The target is a HicA family addiction module toxin from the Patescibacteria group.

Target sequence: MTRLPAITHREVIKAARKLGFLKDHQRGSHLVMRNPQNKLRVVIPIHAGRTLKKGTLKGILQDLEISTKDFVKLLKTKK

Starting nanobody, numbered sequentially along the chain: DVQLVESGGGLVQPGGSLRLSCAASESIADFPALAWYRQGPGEQRELVAVIRKSGSTNYADSVKGRFTISRDNAKNMVYLLMSNLRPEDTAVYYCNRLDFPPWGQGTQVTVSS

Predicted structure:
């Protein structure tokens, strides 16, 4: 069982950038990012000072088409 | 770390066929998507084909109708069947989980008369 740490929108944006996603536009408190290579799209809620709800994060990972295990790897492999 | 090892490249004449293989060091059943990319001389790496866990596939316009991606979860293999090859298909081909570093060494495909 892979346990997710508490995750903010900034950490999700960082992981998406490592996967080649670029900021496309922001609609209110929601940032849209797109990957030009694979044409995927993800919407990330921007909530300063809060971690993302588990259900919201699950939906984001589905849109990124990445497993929870690989997402955790992306957060850890920057060094 | 998951390792993806490409093989099956080689020299082939225009109009020929080649089957590339990608062996994974772990089960691929849980990967949401697997893909083939290629990088020609002096070019950027481009997405060629995607196969998703659902079985759905997508192809670059330049290879539609000529290339077929498939996966064998029991053998932890991903394949790219290339038919009617052209000189512009000459490239190093890579297997990957949708732009997920690190990249393997790739396998060279050369199409030349």
């Amino acid at each position: 069982m892979t346990r997710l740490p508490a995750i903010t929108h900034r950490e999700v944006i960082k992981a998406a950038r490592k996967l080649g996603f670029l900021k496309d536009h922001q609609r209110g408190s929601h940032l849209v990012m797109r990957n030009p290579q694979n044409k995927l799209r993800v919407v990330i809620p921007i909530h300063a000072g809060r971690t993302l709800k588990k259900g919201t994060l699950k939906g984001i990972l589905q849109d990124l088409e990445i497993s929870t295990k690989d997402f955790v790897k992306l957060l850890k492999t920057k060094k | 770390d998951v390792q993806l090892v490409e093989s099956g490249g080689g020299l082939v004449q225009p109009g020929g066929s080649l089957r590339l293989s990608c062996a994974a060091s772990e089960s691929i059943a849980d990967f949401p998507a697997l893909a083939w990319y290629r990088q020609g001389p002096g070019e950027q790496r481009e997405l060629v084909a995607v196969i998703r866990k659902s079985g759905s596939t997508n192809y670059a316009d330049s290879v539609k109708g000529r290339f077929t991606i498939s996966r064998d979860n029991a053998k932890n293999m991903v394949y790219l069947l290339m038919s009617n090859l052209r000189p512009e298909d000459t490239a190093v081909y890579y297997c990957n989980r949708l732009d997920f570093p690190p990249w393997g060494q790739g396998t060279q495909v050369t199409v030349s008369s």

All structures and binding changes described here are computational predictions, not experimental observations.

What happens on changing the binder's Ala33 to His, in CDR1?

Result: Predicted binding is reduced. Ala33 only grazes target Glu65, and with His the binder cannot be placed reliably, perhaps because the ring lacks room. The starting design remains the parent sequence, which is replaced only when a candidate improves on it.

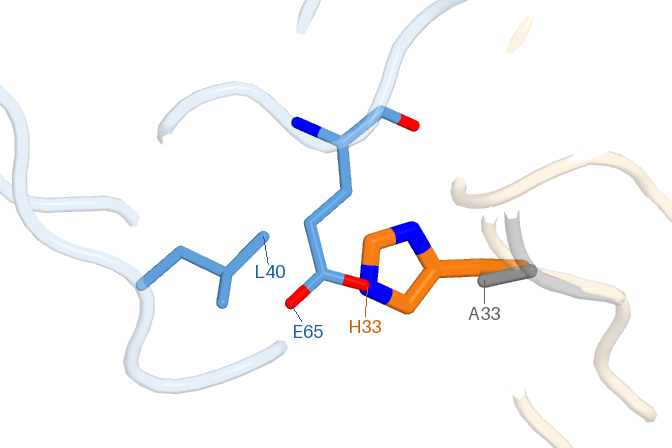
Ala33 to His, overlaid on the parent's pose near target Leu40 and Glu65, with the old side chain gray, the new one orange and target residues blue. In every panel, a dashed line is a polar contact in that particular model; only those that persist from model to model count as bonds in the text.

How does Pro32 to Val, also in CDR1, fare?

Result: It reduces predicted binding. Pro32 rests against target Glu65, Ile66 and Ser67, whereas the Val candidate has no dependable pose. Val is similar in size, so proline's ring shape or backbone restraint may be what matters.

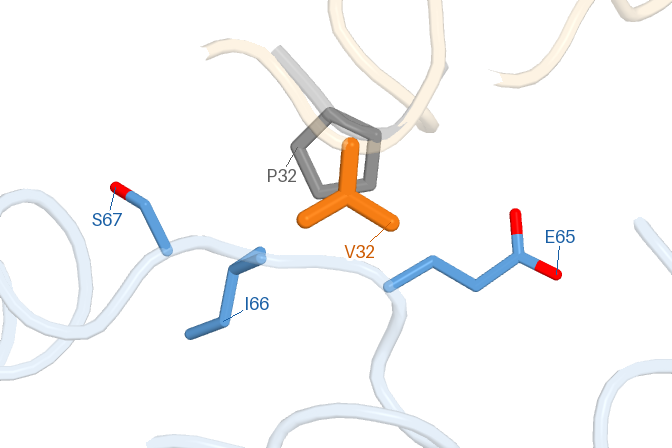
Pro32 to Val beside target Glu65, Ile66 and Ser67.

What if Phe31 to Leu in CDR1 is combined with Arg97 to Pro and Phe100 to Val in CDR3?

Result: Predicted binding is reduced, and the pose becomes uncertain. Phe31 has no consistent target contact, but Arg97 forms a salt bridge with target Asp70, and Phe100 lies against target Leu19, Asp70 and Leu74. Losing the bridge is a plausible cost, though the three effects cannot be separated.

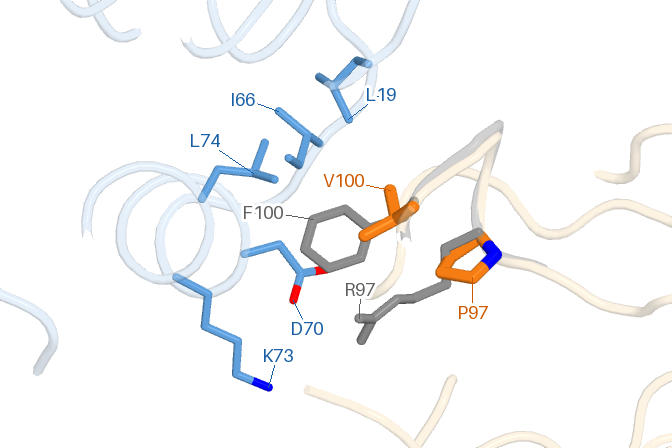
Phe100 to Val and Arg97 to Pro, overlaid on the parent's pose near target Leu19, Asp70 and Leu74.

What does Leu98 to Ile do in CDR3?

Result: This candidate has reduced predicted binding. Leu98 packs against target Glu65, while Ile yields no trustworthy placement. The two are isomers, so branching next to the backbone may suit this loop poorly.

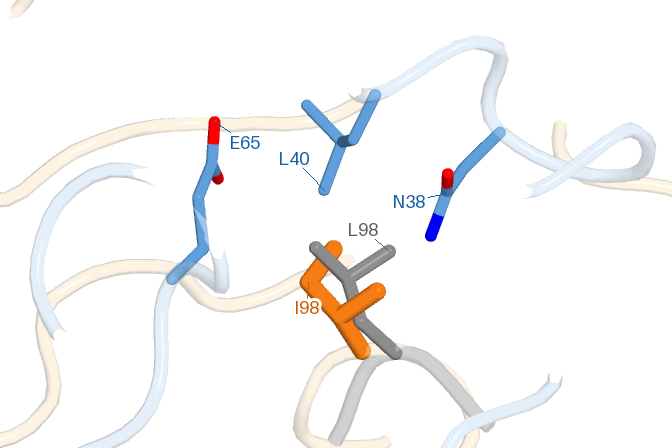
Leu98 to Ile near target Asn38, Leu40 and Glu65.

What about Ala29 to Ser in CDR1, together with Leu98 to Gly and Asp99 to Asn in CDR3?

Result: Predicted binding is improved, and all three substitutions enter the parent sequence. Position 29 has no lasting target contact before or after. Gly98 gives up leucine's packing against target Glu65 and only brushes target Leu19. Asp99 hydrogen-bonds to target Asn35 and Asn38, whereas Asn99 bonds to the backbone of target Leu19.

Elsewhere, binder Arg97 gains packing against target Asp70, and binder Arg52 loses its packing against target Glu65. A more flexible loop carrying a neutral hydrogen-bond donor may settle better, but no single substitution can be credited.

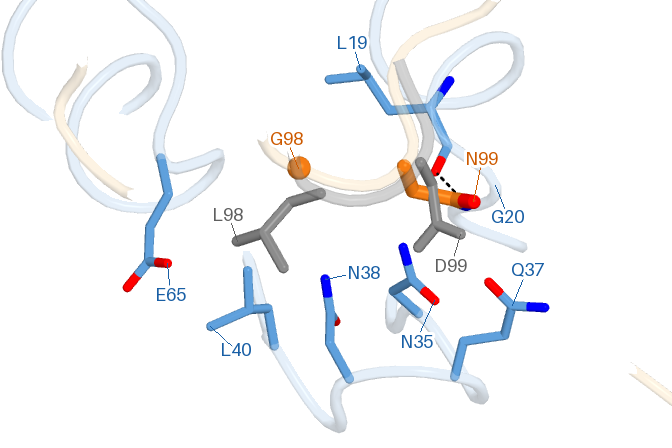
Asp99 to Asn and Leu98 to Gly among target Leu19, Asn35, Asn38 and Glu65.

How does Phe100 to Val behave on its own in CDR3?

Result: It improves predicted binding and is carried forward. Val keeps the contacts with target Leu19 and Asp70 and trades target Leu74 for Ile66. The binder's framework Tyr37 also gains packing against target Gln37 and Asn38, with a hydrogen bond to the latter. A smaller hydrophobic side chain may let the surfaces sit closer. The earlier candidate containing Val100 had a different parent and two other substitutions, which shows how context can hide a useful change.

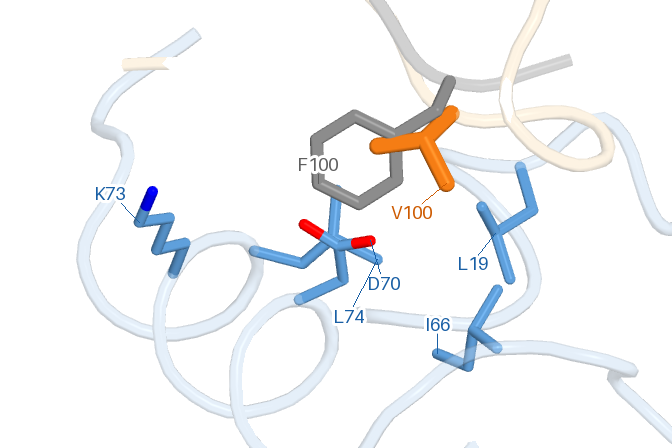
Phe100 to Val with target Leu19, Ile66, Asp70 and Leu74.

What follows from Pro32 to Leu, Asn99 to Gly and Val100 to Arg in the binder?

Result: Predicted binding is greatly reduced. The parent's Pro32 packing, Asn99 hydrogen bond and Val100 packing are all put at risk, and no reliable complex emerges. A charged Arg may be ill suited to target Leu19 and Ile66, but its share of the loss is unknown.

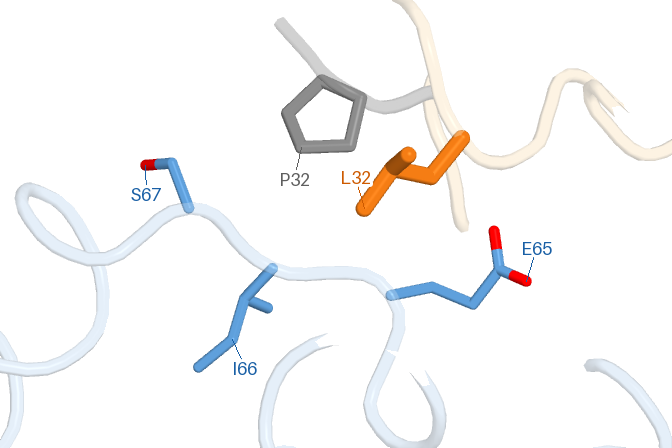
Pro32 to Leu beside target Glu65, Ile66 and Ser67.

What is the effect of Asn99 to Arg in CDR3?

Result: The substitution reduces predicted binding. Arg packs against target Leu19 instead of bonding to its backbone, and it hydrogen-bonds to target Gln37. The pose shifts: binder Leu47 gains contacts with target Gln37 and binder Arg52 with target Glu65, but binder Tyr37 loses its hold on target Gln37 and Asn38. Accommodating the long side chain apparently costs more than the new contacts return.

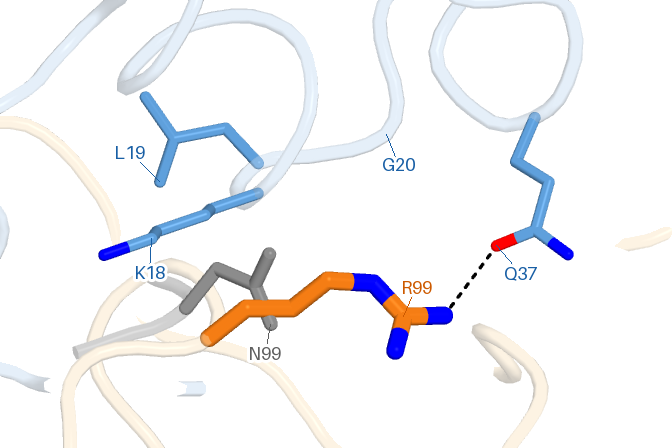
Asn99 to Arg near target Leu19 and Gln37, with the parent overlaid on the new pose.

What does Pro32 to Ala do in CDR1?

Result: Predicted binding is reduced. Of proline's three target partners, Ala retains Ile66 and loses Glu65 and Ser67. A lone methyl group seems too small to cover this stretch of target loop.

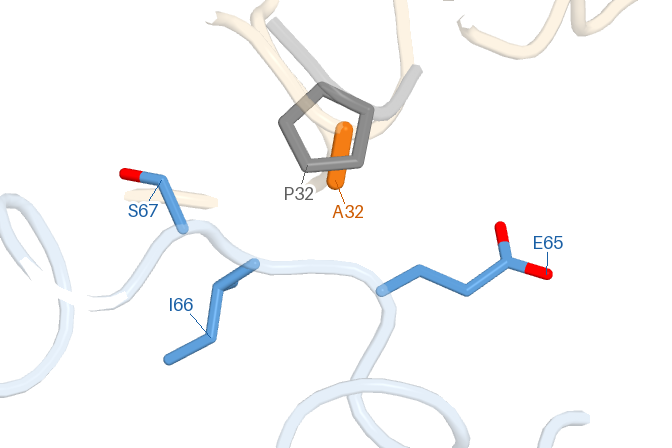
Pro32 to Ala beside target Glu65, Ile66 and Ser67.

How does a binder carrying Pro32 to Ser, Arg52 to Tyr and Asn99 to Ile fare?

Result: Its predicted binding is sharply reduced, and its placement is unresolved. Each CDR loses a contact residue: the proline against target Glu65, Ile66 and Ser67, the arginine that forms a salt bridge with Glu65, and the asparagine bonded to target Leu19. Any or all could contribute.

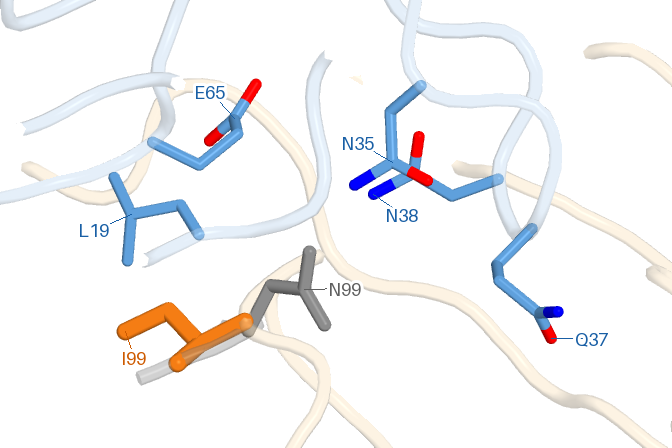
Asn99 to Ile near target Leu19, Asn35, Gln37 and Asn38.

What happens with Arg97 to Asp in CDR3?

Result: Predicted binding is greatly reduced. Arg97 both packs against target Asp70 and pairs with its charge, while the Asp candidate finds no convincing pose. A short acidic side chain would forfeit the bridge and probably repel Asp70.

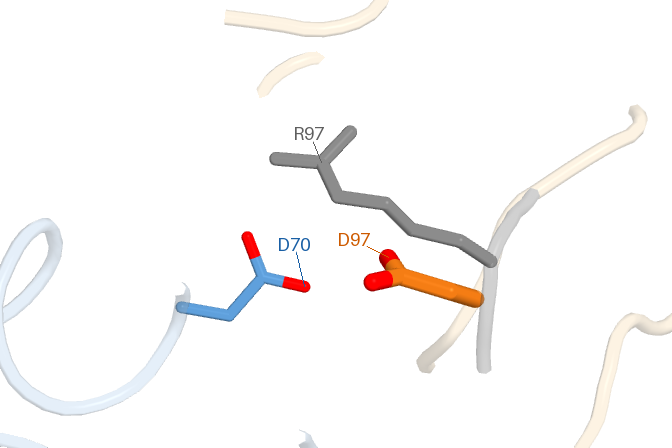
Arg97 to Asp, overlaid on the parent's pose beside target Asp70.

What about Asn99 to Ser in CDR3?

Result: Predicted binding is improved, and Ser99 joins the parent sequence. It preserves the hydrogen bond to the backbone of target Leu19 and adds one to target Asn35. A hydroxyl can both donate and accept hydrogen bonds, and on this short side chain it appears well placed to reach both partners.

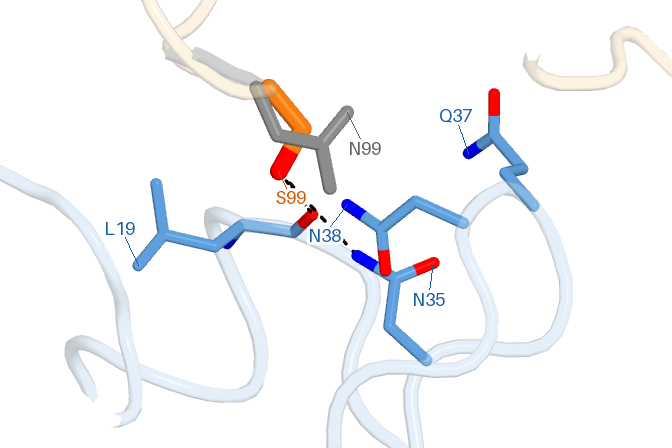
Asn99 to Ser with target Leu19, Asn35, Gln37 and Asn38.

How does the binder respond to Ser99 to Leu?

Result: This strongly reduces predicted binding. Both serine hydrogen bonds disappear, and Leu leans on target Gln37 and Asn38, while binder Tyr37 loses its contacts with that same pair. Nonpolar bulk seems a poor exchange for hydrogen bonds at this polar site.

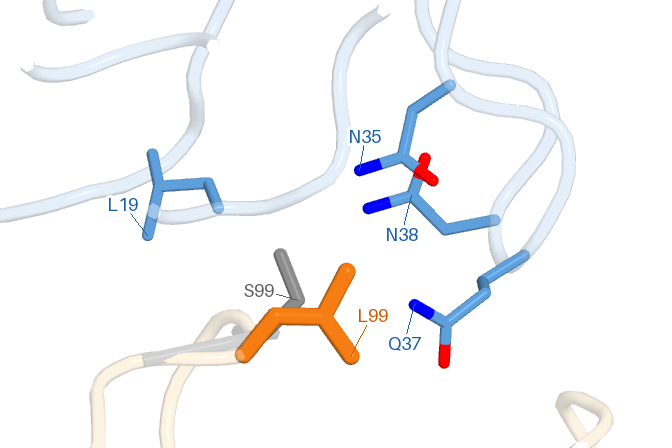
Ser99 to Leu with target Leu19, Asn35, Gln37 and Asn38.

What if Pro32 to Arg in CDR1 accompanies Gly98 to Pro and Pro101 to Tyr in CDR3?

Result: Predicted binding is much reduced, with no credible pose to inspect. In the parent, Pro32 covers target Glu65, Ile66 and Ser67, Gly98 lightly touches Glu65, and Pro101 sits against target Lys18 and Leu74. Removing and adding prolines may reshape both loops, though the cause is not isolated.

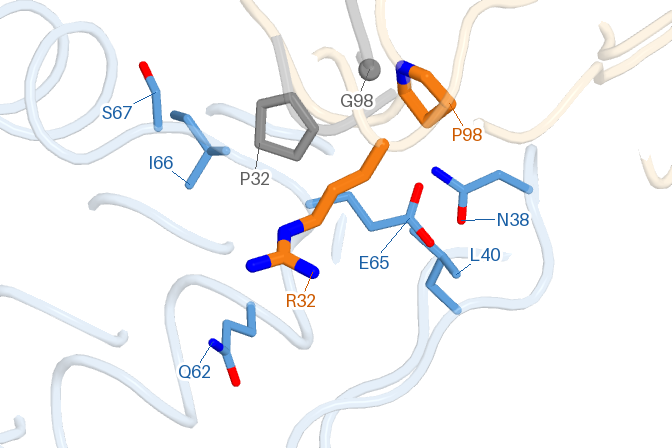
Pro32 to Arg and Gly98 to Pro near target Asn38, Glu65, Ile66 and Ser67.

What is the effect of Arg97 to Met in CDR3?

Result: Predicted binding is greatly reduced, and the binder's position becomes uncertain. Met offers a long chain for packing and removes a positive charge close to target Lys73, but it cannot form the salt bridge with target Asp70. Taken with the Asp candidate, this suggests that the bridge outweighs any repulsion from Lys73.

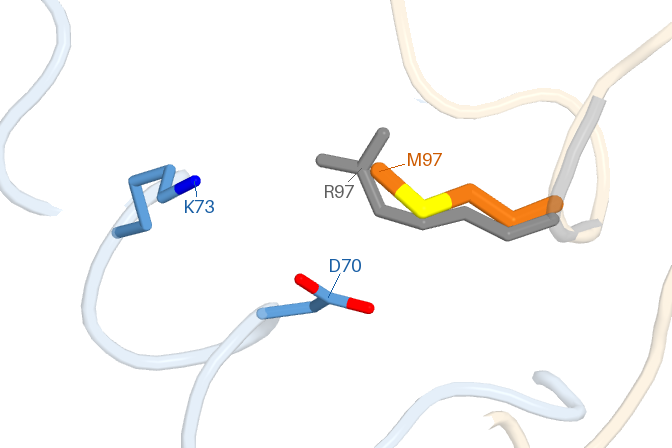
Arg97 to Met beside target Asp70 and Lys73.

What does Arg52 to Asp do in CDR2?

Result: It sharply reduces predicted binding. The parent's salt bridge to target Glu65 is no longer possible, and no dependable arrangement takes its place. Two neighbouring acids would probably repel each other.

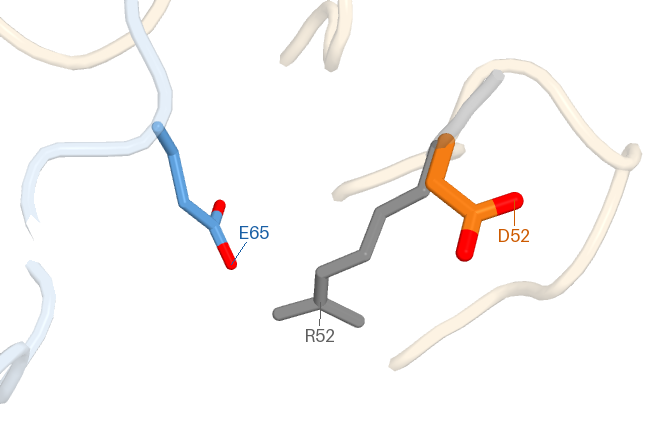
Arg52 to Asp, overlaid on the parent's pose beside target Glu65.

How does Ser99 to Tyr fare in CDR3?

Result: Predicted binding is strongly reduced. Tyr lies against target Leu19 and Gln37 but makes neither of serine's hydrogen bonds, so a hydroxyl evidently needs the appropriate reach. As with Arg and Leu here, binder Tyr37 loses target Gln37 and Asn38, suggesting that bulk at position 99 disturbs the framework contact.

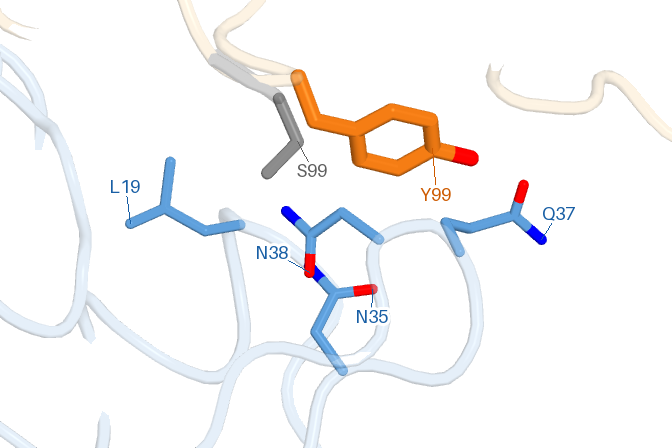
Ser99 to Tyr with target Leu19, Asn35, Gln37 and Asn38.

What happens with Arg52 to Leu in CDR2?

Result: The candidate has greatly reduced predicted binding and cannot be placed with confidence. Leu removes the salt bridge to target Glu65 without adding a negative charge, so repulsion alone is unlikely to explain the Asp result. The bridge itself appears important.

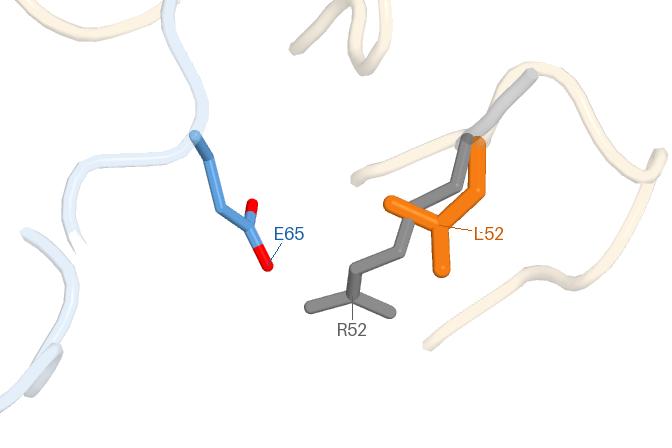
Arg52 to Leu, overlaid on the parent's pose beside target Glu65.

Which design comes out best overall?

It carries Ala29 to Ser, Leu98 to Gly, Asp99 to Ser (by way of Asn) and Phe100 to Val. Its predicted binding is greatly improved over the start, and its interface is modelled with confidence.

Final sequence: DVQLVESGGGLVQPGGSLRLSCAASESISDFPALAWYRQGPGEQRELVAVIRKSGSTNYADSVKGRFTISRDNAKNMVYLLMSNLRPEDTAVYYCNRGSVPPWGQGTQVTVSS

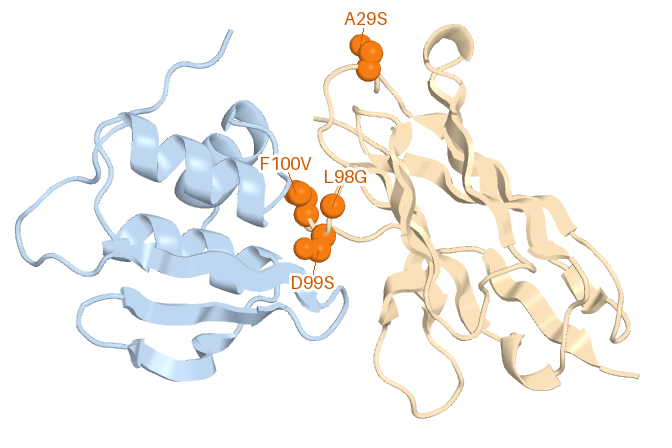
The whole final complex, with the target pale blue, the binder pale orange and side chains that differ from the start as orange spheres.

What does this target want from a binder?

The predictions favor arginines at binder positions 52 and 97, paired with target Glu65 and Asp70, and proline at 32 against target Glu65, Ile66 and Ser67. In CDR3 they favor compact residues: a small polar Ser99 bonding to target Asn35 and the Leu19 backbone, and a modest hydrophobic Val100 against target Leu19 and Asp70. Gly98 and Ser29 are compatible, though neither is tested alone.

Around this core, binder Tyr37, Arg45 and Leu47 engage the target loop at Gln37 and Asn38, binder Pro101 meets target Lys18 and Leu74, and binder Asp1 and Glu26 form salt bridges with target Lys73 and Lys69, respectively. Their individual contributions are untested.

The predictions argue against neutralizing or reversing the charge at 52 or 97, replacing Pro32, introducing His at 33 or Ile at 98, and putting a bulky side chain at 99.